# Reading a minibinder's interface with a DUF4369 protein

The starting design is a 66-residue minibinder that lays two helices against a largely helical stretch of a DUF4369 domain-containing protein. All structures and outcomes here are computed predictions rather than measurements, and real binding may differ.

Target sequence: MKPLLLLALFLCSVTATAQQFKNLIESNGKIGIGTEKPDALLTVKGNIHTQEVLVDLNGAVAPDYVFETYYDGNSILKPSYRFITLSETEAFITKHHHLPGIPSAEVLSEEGLELKKMNLLLLEKIEELTLHTLAQQHAIETLQKELKALQAQHHE

Starting design: QSAKERLLDALYALKDYIQIQIIFLEALARSGPNPDGASEEIREMIRFKLERYRQLEEMIEELERL

Here is the predicted structure of the unmutated complex.
């Protein structure tokens, strides 16, 4: 058998044993899993089962600015932040059917959920609710004392 | 306006604020990554708000008997 024919058979057998990943595609410097058309550096058209995801903040600001604005009158971390009232929040929810500053269901359906941004926004809302809860508890205690005083006065 | 009337107005205003906070908590639970089951922490916060709402109703009833 000629040496060139042996080389050709060897090259065919090497290429025949090369296994192509069914669901892993490289396209134009991007990686697709479950897609041939990745639109981000890594695009996965399927579920990811993992134990944890670490997401860098990369200049994003955690919502300490909520408490700074409330207690100090402004925040160096986010000077543009304004603490909103419960009445403003109610007006917004009644009209728009979602929280102020959080994307609507329609926007999320069309654009997807940005996990880092959403988590920081949810924490901002929790901090706002915490402040409202503290004010509520103080108000209840004050009104309870006033009721007791009025009840005592009623016996006169 | 009498002291009784001022206190009634304040109690009713506070009830309204609690209702808004419950609405806020429910919207927050829907916004999270786990919308099928609001976290137990959010459910406990809502329960706390409902208990404070009931407390305010009792105070209004006591005040109205004056």
């Amino acid at each position: 058998m000629k040496p060139l024919l042996l080389l050709a058979l060897f090259l065919c057998s090497v290429t025949a044993t090369a296994q192509q990943f069914k669901n892993l595609i490289e396209s134009n410097g991007k990686i697709g899993i479950g897609t041939e058309k990745p639109d981000a550096l890594l695009t996965v058209k399927g579920n990811i089962h993992t134990q944890e995801v670490l997401v860098d903040l990369n200049g994003a600001v955690a919502p300490d600015y909520v408490f700074e604005t409330y207690y100090d009158g402004n925040s160096i971390l986010k000077p543009s932040y304004r603490f909103i009232t419960l009445s403003e929040t109610e007006a917004f929810i009644t009209k728009h059917h979602h929280l102020p500053g959080i994307p609507s269901a329609e926007v999320l359906s069309e654009e997807g959920l940005e996990l880092k941004k959403m988590n920081l926004l949810l924490l901002e809302k929790i901090e706002e609710l915490t402040l409202h809860t503290l004010a509520q508890q103080h108000a209840i205690e004050t009104l309870q004392k006033e009721l007791k005083a009025l009840q005592a006065q009623h016996h006169e | 306006q009498s002291a009784k009337e001022r206190l009634l107005d304040a109690l009713y205003a506070l009830k309204d604020y609690i209702q808004i906070q419950i609405i806020f908590l429910e919207a927050l639970a829907r916004s999270g990554p786990n919308p099928d089951g609001a976290s137990e922490e959010i459910r406990e916060m809502i329960r706390f708000k409902l208990e404070r709402y009931r407390q305010l109703e009792e105070m209004i009833e006591e005040l109205e008997r004056l």

Residues numbered up to 66 below are the binder's, and all higher numbers are the target's. Helix 1 runs from the target's L143 and L147, past L86 and E90, to a hydrophobic patch around I93 and L99. Helix 2 returns along the polar T133 and Q136, sets M59 against L143, Q144 and L147, and ends near L150.

## The two ends of the interface and the polar middle

What does L7F+L28W do? L7 rests against L143, E146 and L147, while L28 meets L99 at the opposite end.

Result: The mutant ranks far worse than the start. F7 keeps the same partners, but W28 shifts to L122, K125 and I126, and the binder's I18 and L25 lose their contacts. The added bulk may unseat helix 1.

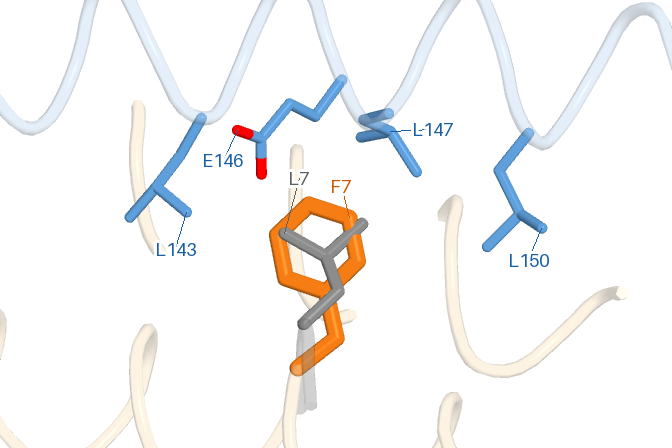
L7F beside target L143, E146, L147 and L150, with the old side chain gray, the new one orange and target residues blue. Dashes in these pictures mark polar contacts in a single prediction; a bond that most other predictions lack is treated as absent in the text.

How does G32Y+Q55R fare? G32, in the binder's loop, only grazes L122, and Q55 brushes I140 and Q144.

Result: It underperforms in silico. Y32 settles on L122, and R55 and R52 hydrogen-bond to Q144 and Q137 respectively, while I18 leaves Q136. New contacts at the margins evidently need not improve a design.

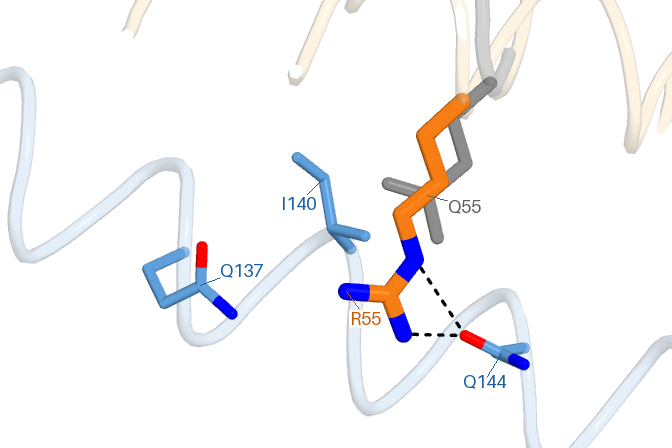
Q55R with target Q137, I140 and Q144.

What about I20V+Q21N+L66I? I20 touches L86 and E90. Q21 touches L86 and H132 and hydrogen-bonds to Q136, while L66 lies against L150, Q151 and H154.

Result: The ranking is about level, so the start is retained. V20 and I66 keep their partners. The shorter N21 merely leans on Q136, though a new hydrogen bond from Y17 to H132 may compensate.

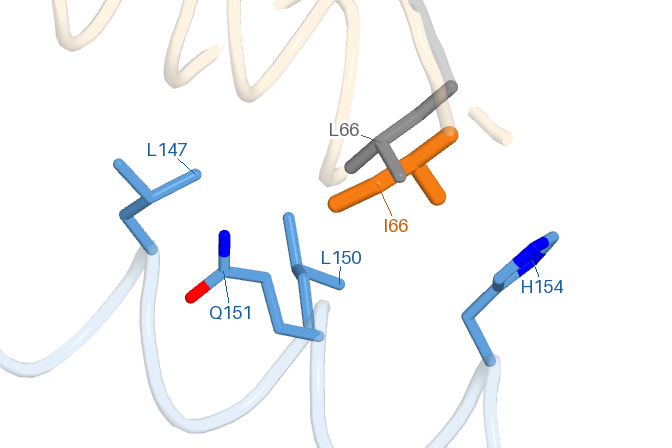
L66I with target L147, L150, Q151 and H154.

What happens with I18E+L66W? I18 sits against Q136, and L66 covers L150, Q151 and H154.

Result: The pair is predicted to weaken binding. E18 hardly reaches the target, W66 loses L150, and K49 loses its hydrogen bond to Q136, although Q21 gains one to T133. A carboxylate, which is costly to strip of water, may suit position 18 poorly.

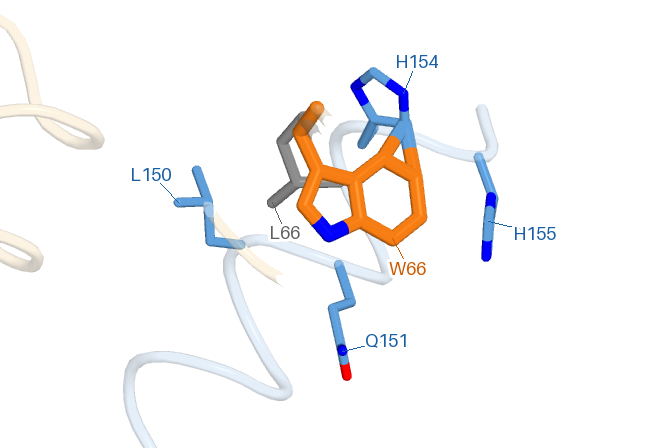
L66W with target L150, Q151, H154 and H155.

How does L11V+I23N+M59L compare? L11 touches L143, I23 touches I93, and M59 spans L143, Q144 and L147.

Result: It underperforms by a wide margin in silico. V11 still reaches L143, but L59 and A10 do not, and the polar N23 lets go of I93. Thinner hydrophobic coverage at both ends is a plausible cause.

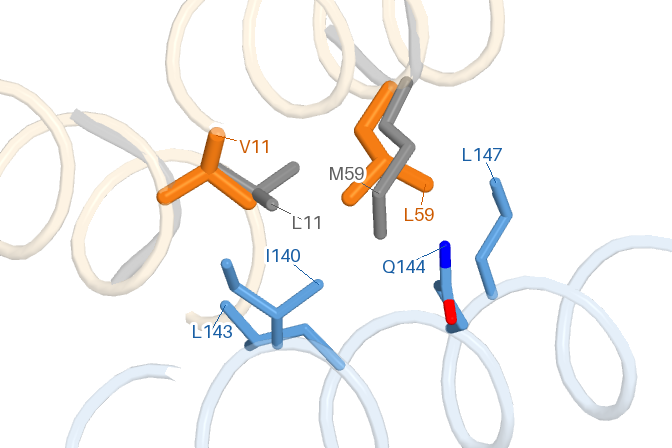
M59L and L11V with target I140, L143, Q144 and L147.

## Helix 1 along the target's L86 to L99

What does A27W+R52Q do? The small A27 meets L99, and R52 lies on I140.

Result: The mutant ranks about the same and is not kept. W27 finds no stable partner, while Q52 retains I140 and hydrogen-bonds to Q137 and the backbone of T133. Gains elsewhere, such as L28 on I126, may offset losses such as F24 on T89.

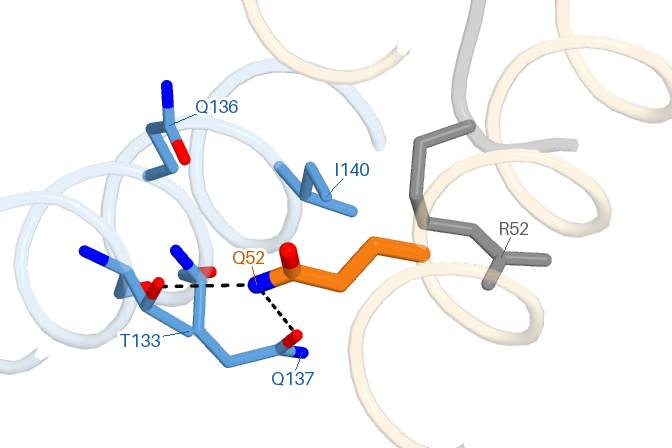
R52Q with target T133, Q136, Q137 and I140.

And L25Y+A27F? These changes put aromatic rings where L25 touches L129 and A27 touches L99.

Result: They are predicted to diminish binding sharply. Both contacts survive, and Y25 adds a hydrogen bond to T133, while I18 loses Q136. The contacts do not explain so large a drop.

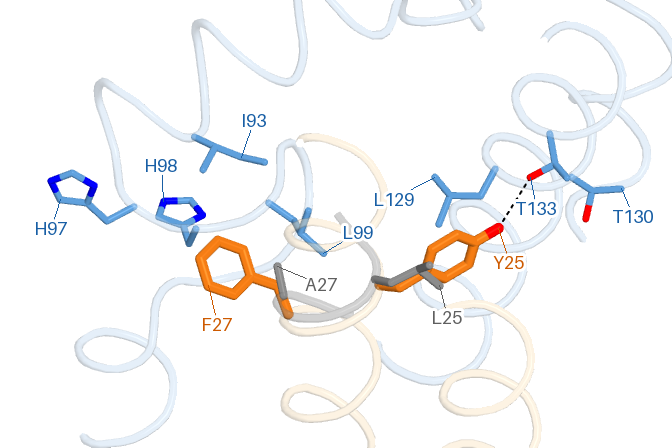
L25Y and A27F with target I93, L99, L129 and T133.

What comes of Y17E+A38N? Y17 rests on L86, while A38, in the binder's loop, has no lasting contact with the target.

Result: This mutant outperforms the start in silico and becomes the best design so far, carrying both changes forward. E17 still touches L86, N38 stays off the target, and L14 moves from Q136 to L143. Glutamate may suit the nearby polar surface, but the contacts give no clear explanation, and neither change is tested alone.

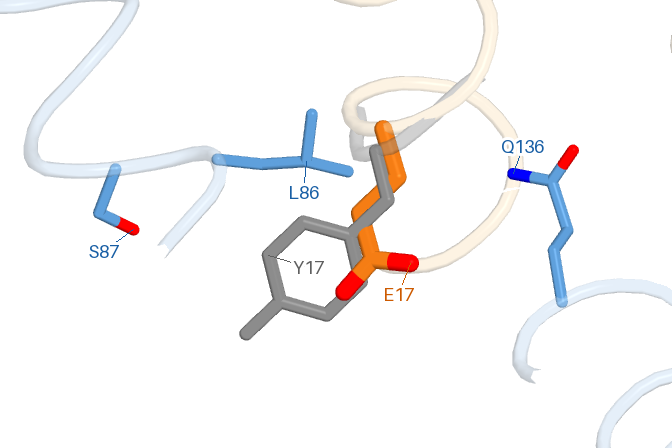
Y17E with target L86, S87 and Q136.

## Around the target's I140, L143 and L147

How does I20Y+F48H+M59I fare on this new background? I20 touches L86 and E90, F48 skims T133 and Q137, and M59 covers L143, Q144 and L147.

Result: It ranks far worse, and the binder cannot be placed reliably, so there are no new contacts to read. Tyrosine may crowd position 20, or the branched isoleucine may lack methionine's reach.

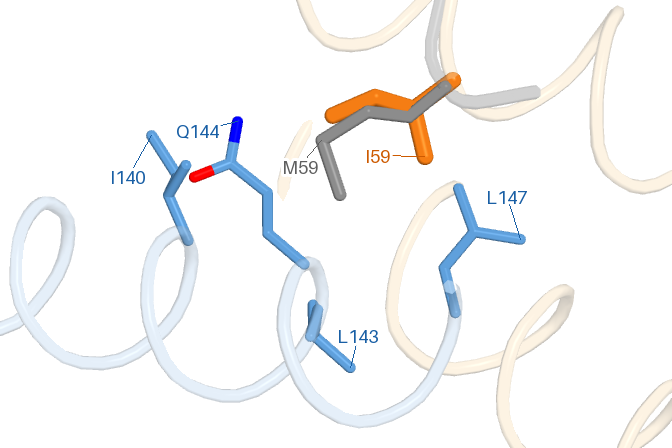
M59I with target I140, L143, Q144 and L147.

What about L14K+R52E+L66I? L14 nestles against A139, I140 and L143, R52 also touches I140, and L66 meets L150, Q151 and H154.

Result: The combination is predicted to weaken binding greatly. K14 keeps only A139, whereas E52 and I66 hold their partners. Since I66 appeared earlier in a neutral mutant, suspicion falls on the charge changes, especially lysine facing a hydrophobic surface.

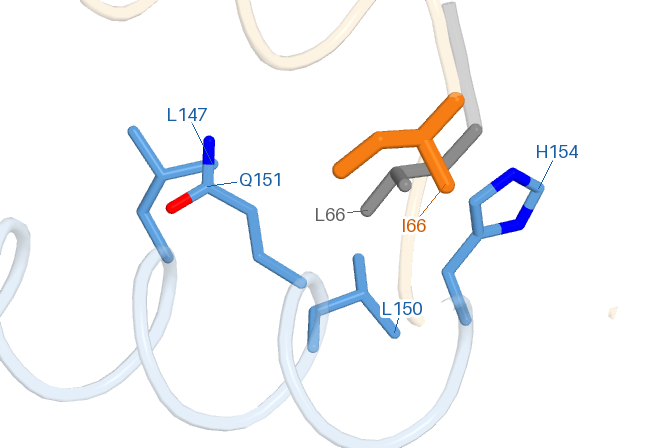
L66I beside target L147, L150, Q151 and H154.

What happens with L7M+E17F+M59W? L7 and M59 share L143 and L147, and E17 touches L86.

Result: The mutant underperforms heavily in silico. F17 stays on L86 and W59 picks up I140, but both M7 and W59 lose L143. Shape, and not hydrophobicity alone, seems to matter around that leucine.

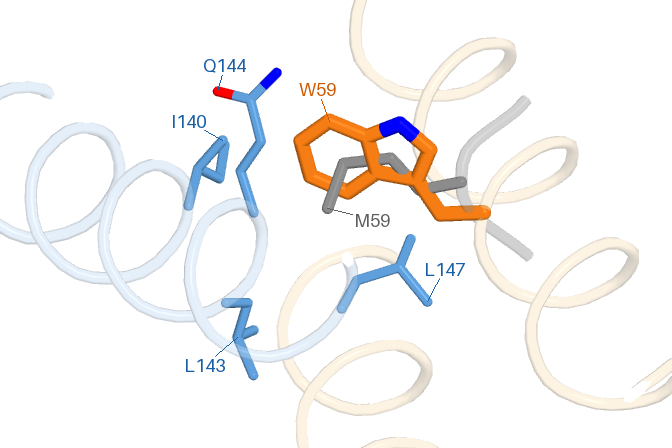
M59W with target I140, L143, Q144 and L147.

## The second half of helix 1

What does D16H+I20V+A27L do? D16 has no steady partner, I20 touches L86 and E90, and A27 touches L99.

Result: It is predicted to strengthen binding, and all three changes join the best design so far. H16 rests against E90 and hydrogen-bonds to it, V20 keeps E90 but loses L86, and L27 extends across I93, H98 and L99. Replacing an acid near E90 with a hydrogen-bond donor and filling the hydrophobic patch could both help, though their effects cannot be separated.

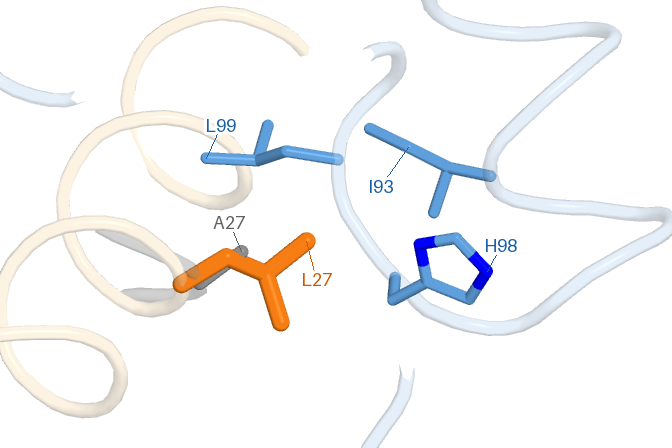
A27L with target I93, H98 and L99.

How does Q21N+L28A compare? Q21 now touches L86 and L129 and hydrogen-bonds to Q136, while L28 sits among L99, L122, K125 and I126.

Result: It ranks worse. N21 preserves the glutamine's contacts, but A28 scarcely reaches L99 and L122, and I18 and I23 slip off their partners. The space left by the missing leucine is the likelier cause.

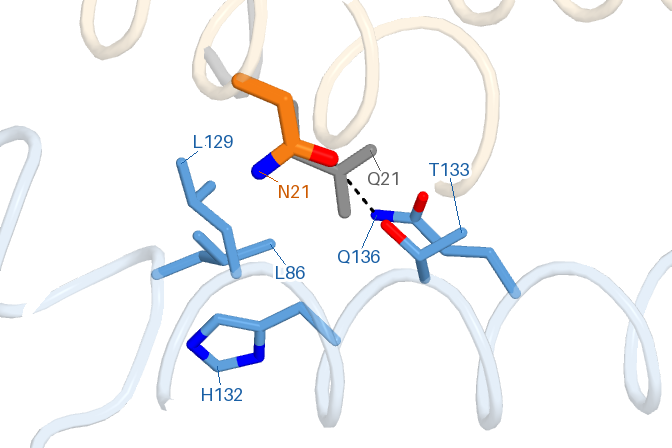
Q21N with target L86, L129, H132, T133 and Q136.

## The end of helix 2

What comes of M59V+E62K? M59 spans L143, Q144 and L147, while E62 leans on L147 and hydrogen-bonds to Q151.

Result: These changes are predicted to diminish binding greatly. V59 only grazes L147, and K62 has no stable contact. Farther away, E17 replaces Q21 in hydrogen-bonding to Q136. Valine is probably too short here, and lysine cannot accept a hydrogen bond as glutamate can.

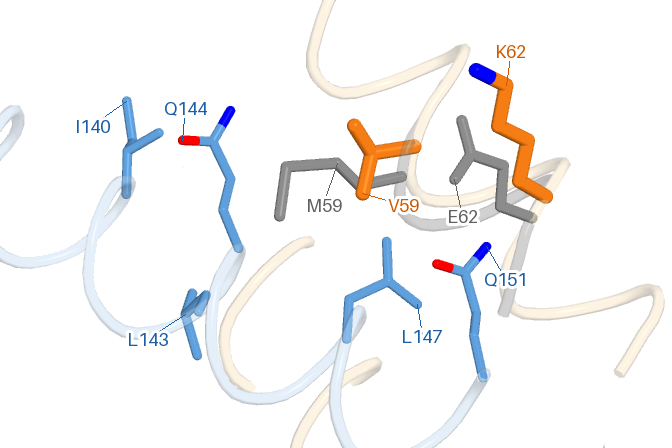
M59V and E62K with target L143, Q144, L147 and Q151.

And E17I+L63F? E17 lies against L86, and L63 against L147.

Result: The mutant ranks far worse. F63 adds L150, but I17 nearly loses L86, and H16 no longer packs against E90. Loosening around E90 may outweigh the added contact, or the ring may fit poorly.

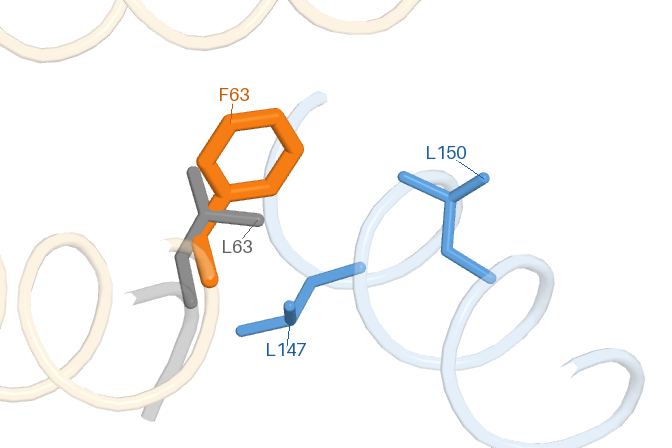
L63F with target L147 and L150.

## Along the length of helix 1

What does L11W+I18Q+L27M do? L11 touches L143, I18 touches Q136, and L27 covers I93, H98 and L99.

Result: It underperforms in silico. W11 adds Q144, M27 adds H97, and Q18 hydrogen-bonds to Q136. However, Q21 trades its bond to Q136 for one to the backbone of H132, M59 loses L143, and E62 loses L147. The tryptophan may be displacing helix 2.

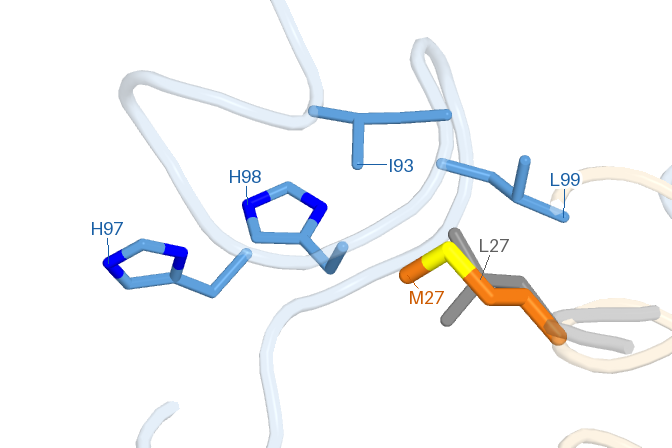
L27M with target I93, H97, H98 and L99.

How does Q21N+F24A+Q55T fare? Q21 touches L86 and L129 and bonds to Q136. F24 sits among T89, L99, K125 and L129, and Q55 brushes I140 and Q144.

Result: The ranking is essentially unchanged, and the changes are not kept. N21 retains its partners, A24 and T55 make only glancing contact, and F48 gains T133. The contacts do not explain why losing so large a ring is tolerated.

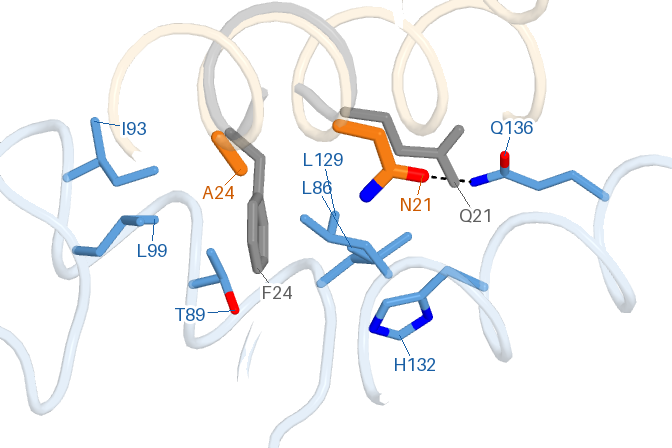
Q21N and F24A with target L86, T89, L99, L129 and Q136.

What about L7F+E17Q+L63Q? L7 meets L143, E146 and L147, E17 meets L86, and L63 meets L147.

Result: It ranks far worse, with no dependable placement on the target. A bulky ring and a polar amide may together disturb the packing around L147, but there are no contacts to confirm this.

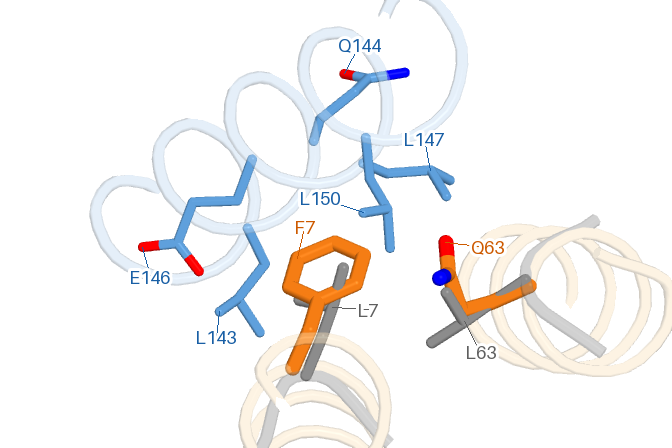
L7F and L63Q, overlaid on the earlier design's pose, with target L143, E146, L147 and L150.

## What this target wants from a binder

The best design overall carries D16H+Y17E+I20V+A27L+A38N. It ranks far better than the start, and its interface is predicted with confidence.

Final design: QSAKERLLDALYALKHEIQVQIIFLELLARSGPNPDGNSEEIREMIRFKLERYRQLEEMIEELERL

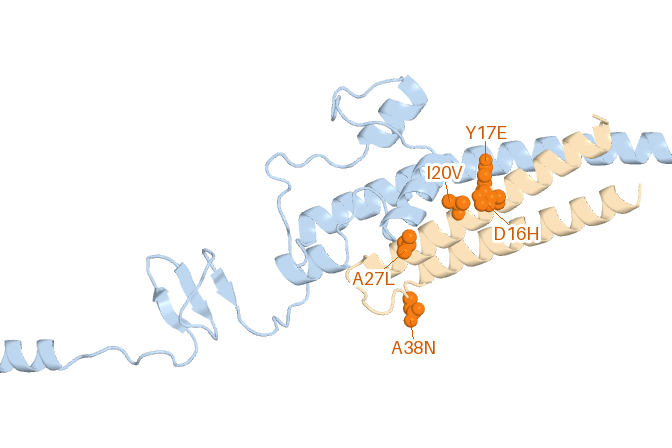
The whole final complex, with the target pale blue, the binder pale orange and the side chains that differ from the start as orange spheres.

Every mutant combines changes, so lessons about single positions are inferences. The predictions favor medium-sized hydrophobic side chains along the target's I140, L143 and L147: leucine at binder positions 7, 11, 14 and 63, and methionine at 59. Every mutant replacing L7, M59 or L63 ranks far worse. At the other end, they favor I23, L27 and L28 against the patch around I93 and L99.

Between these patches, the favored design keeps I18 against Q136, offers H16 to the acidic E90, and places E17 by L86. Q21, K49 and E62 supply hydrogen bonds to the target's polar side chains. Valine at 20, asparagine at 21 and even alanine at 24 appear tolerable in some combinations.

The predictions argue against charges at 14 or 18, a polar residue at 23, and much shorter side chains at 28 or 59. They also discourage adding bulk just to gain contacts, since no mutant introducing phenylalanine, tyrosine or tryptophan ranks better.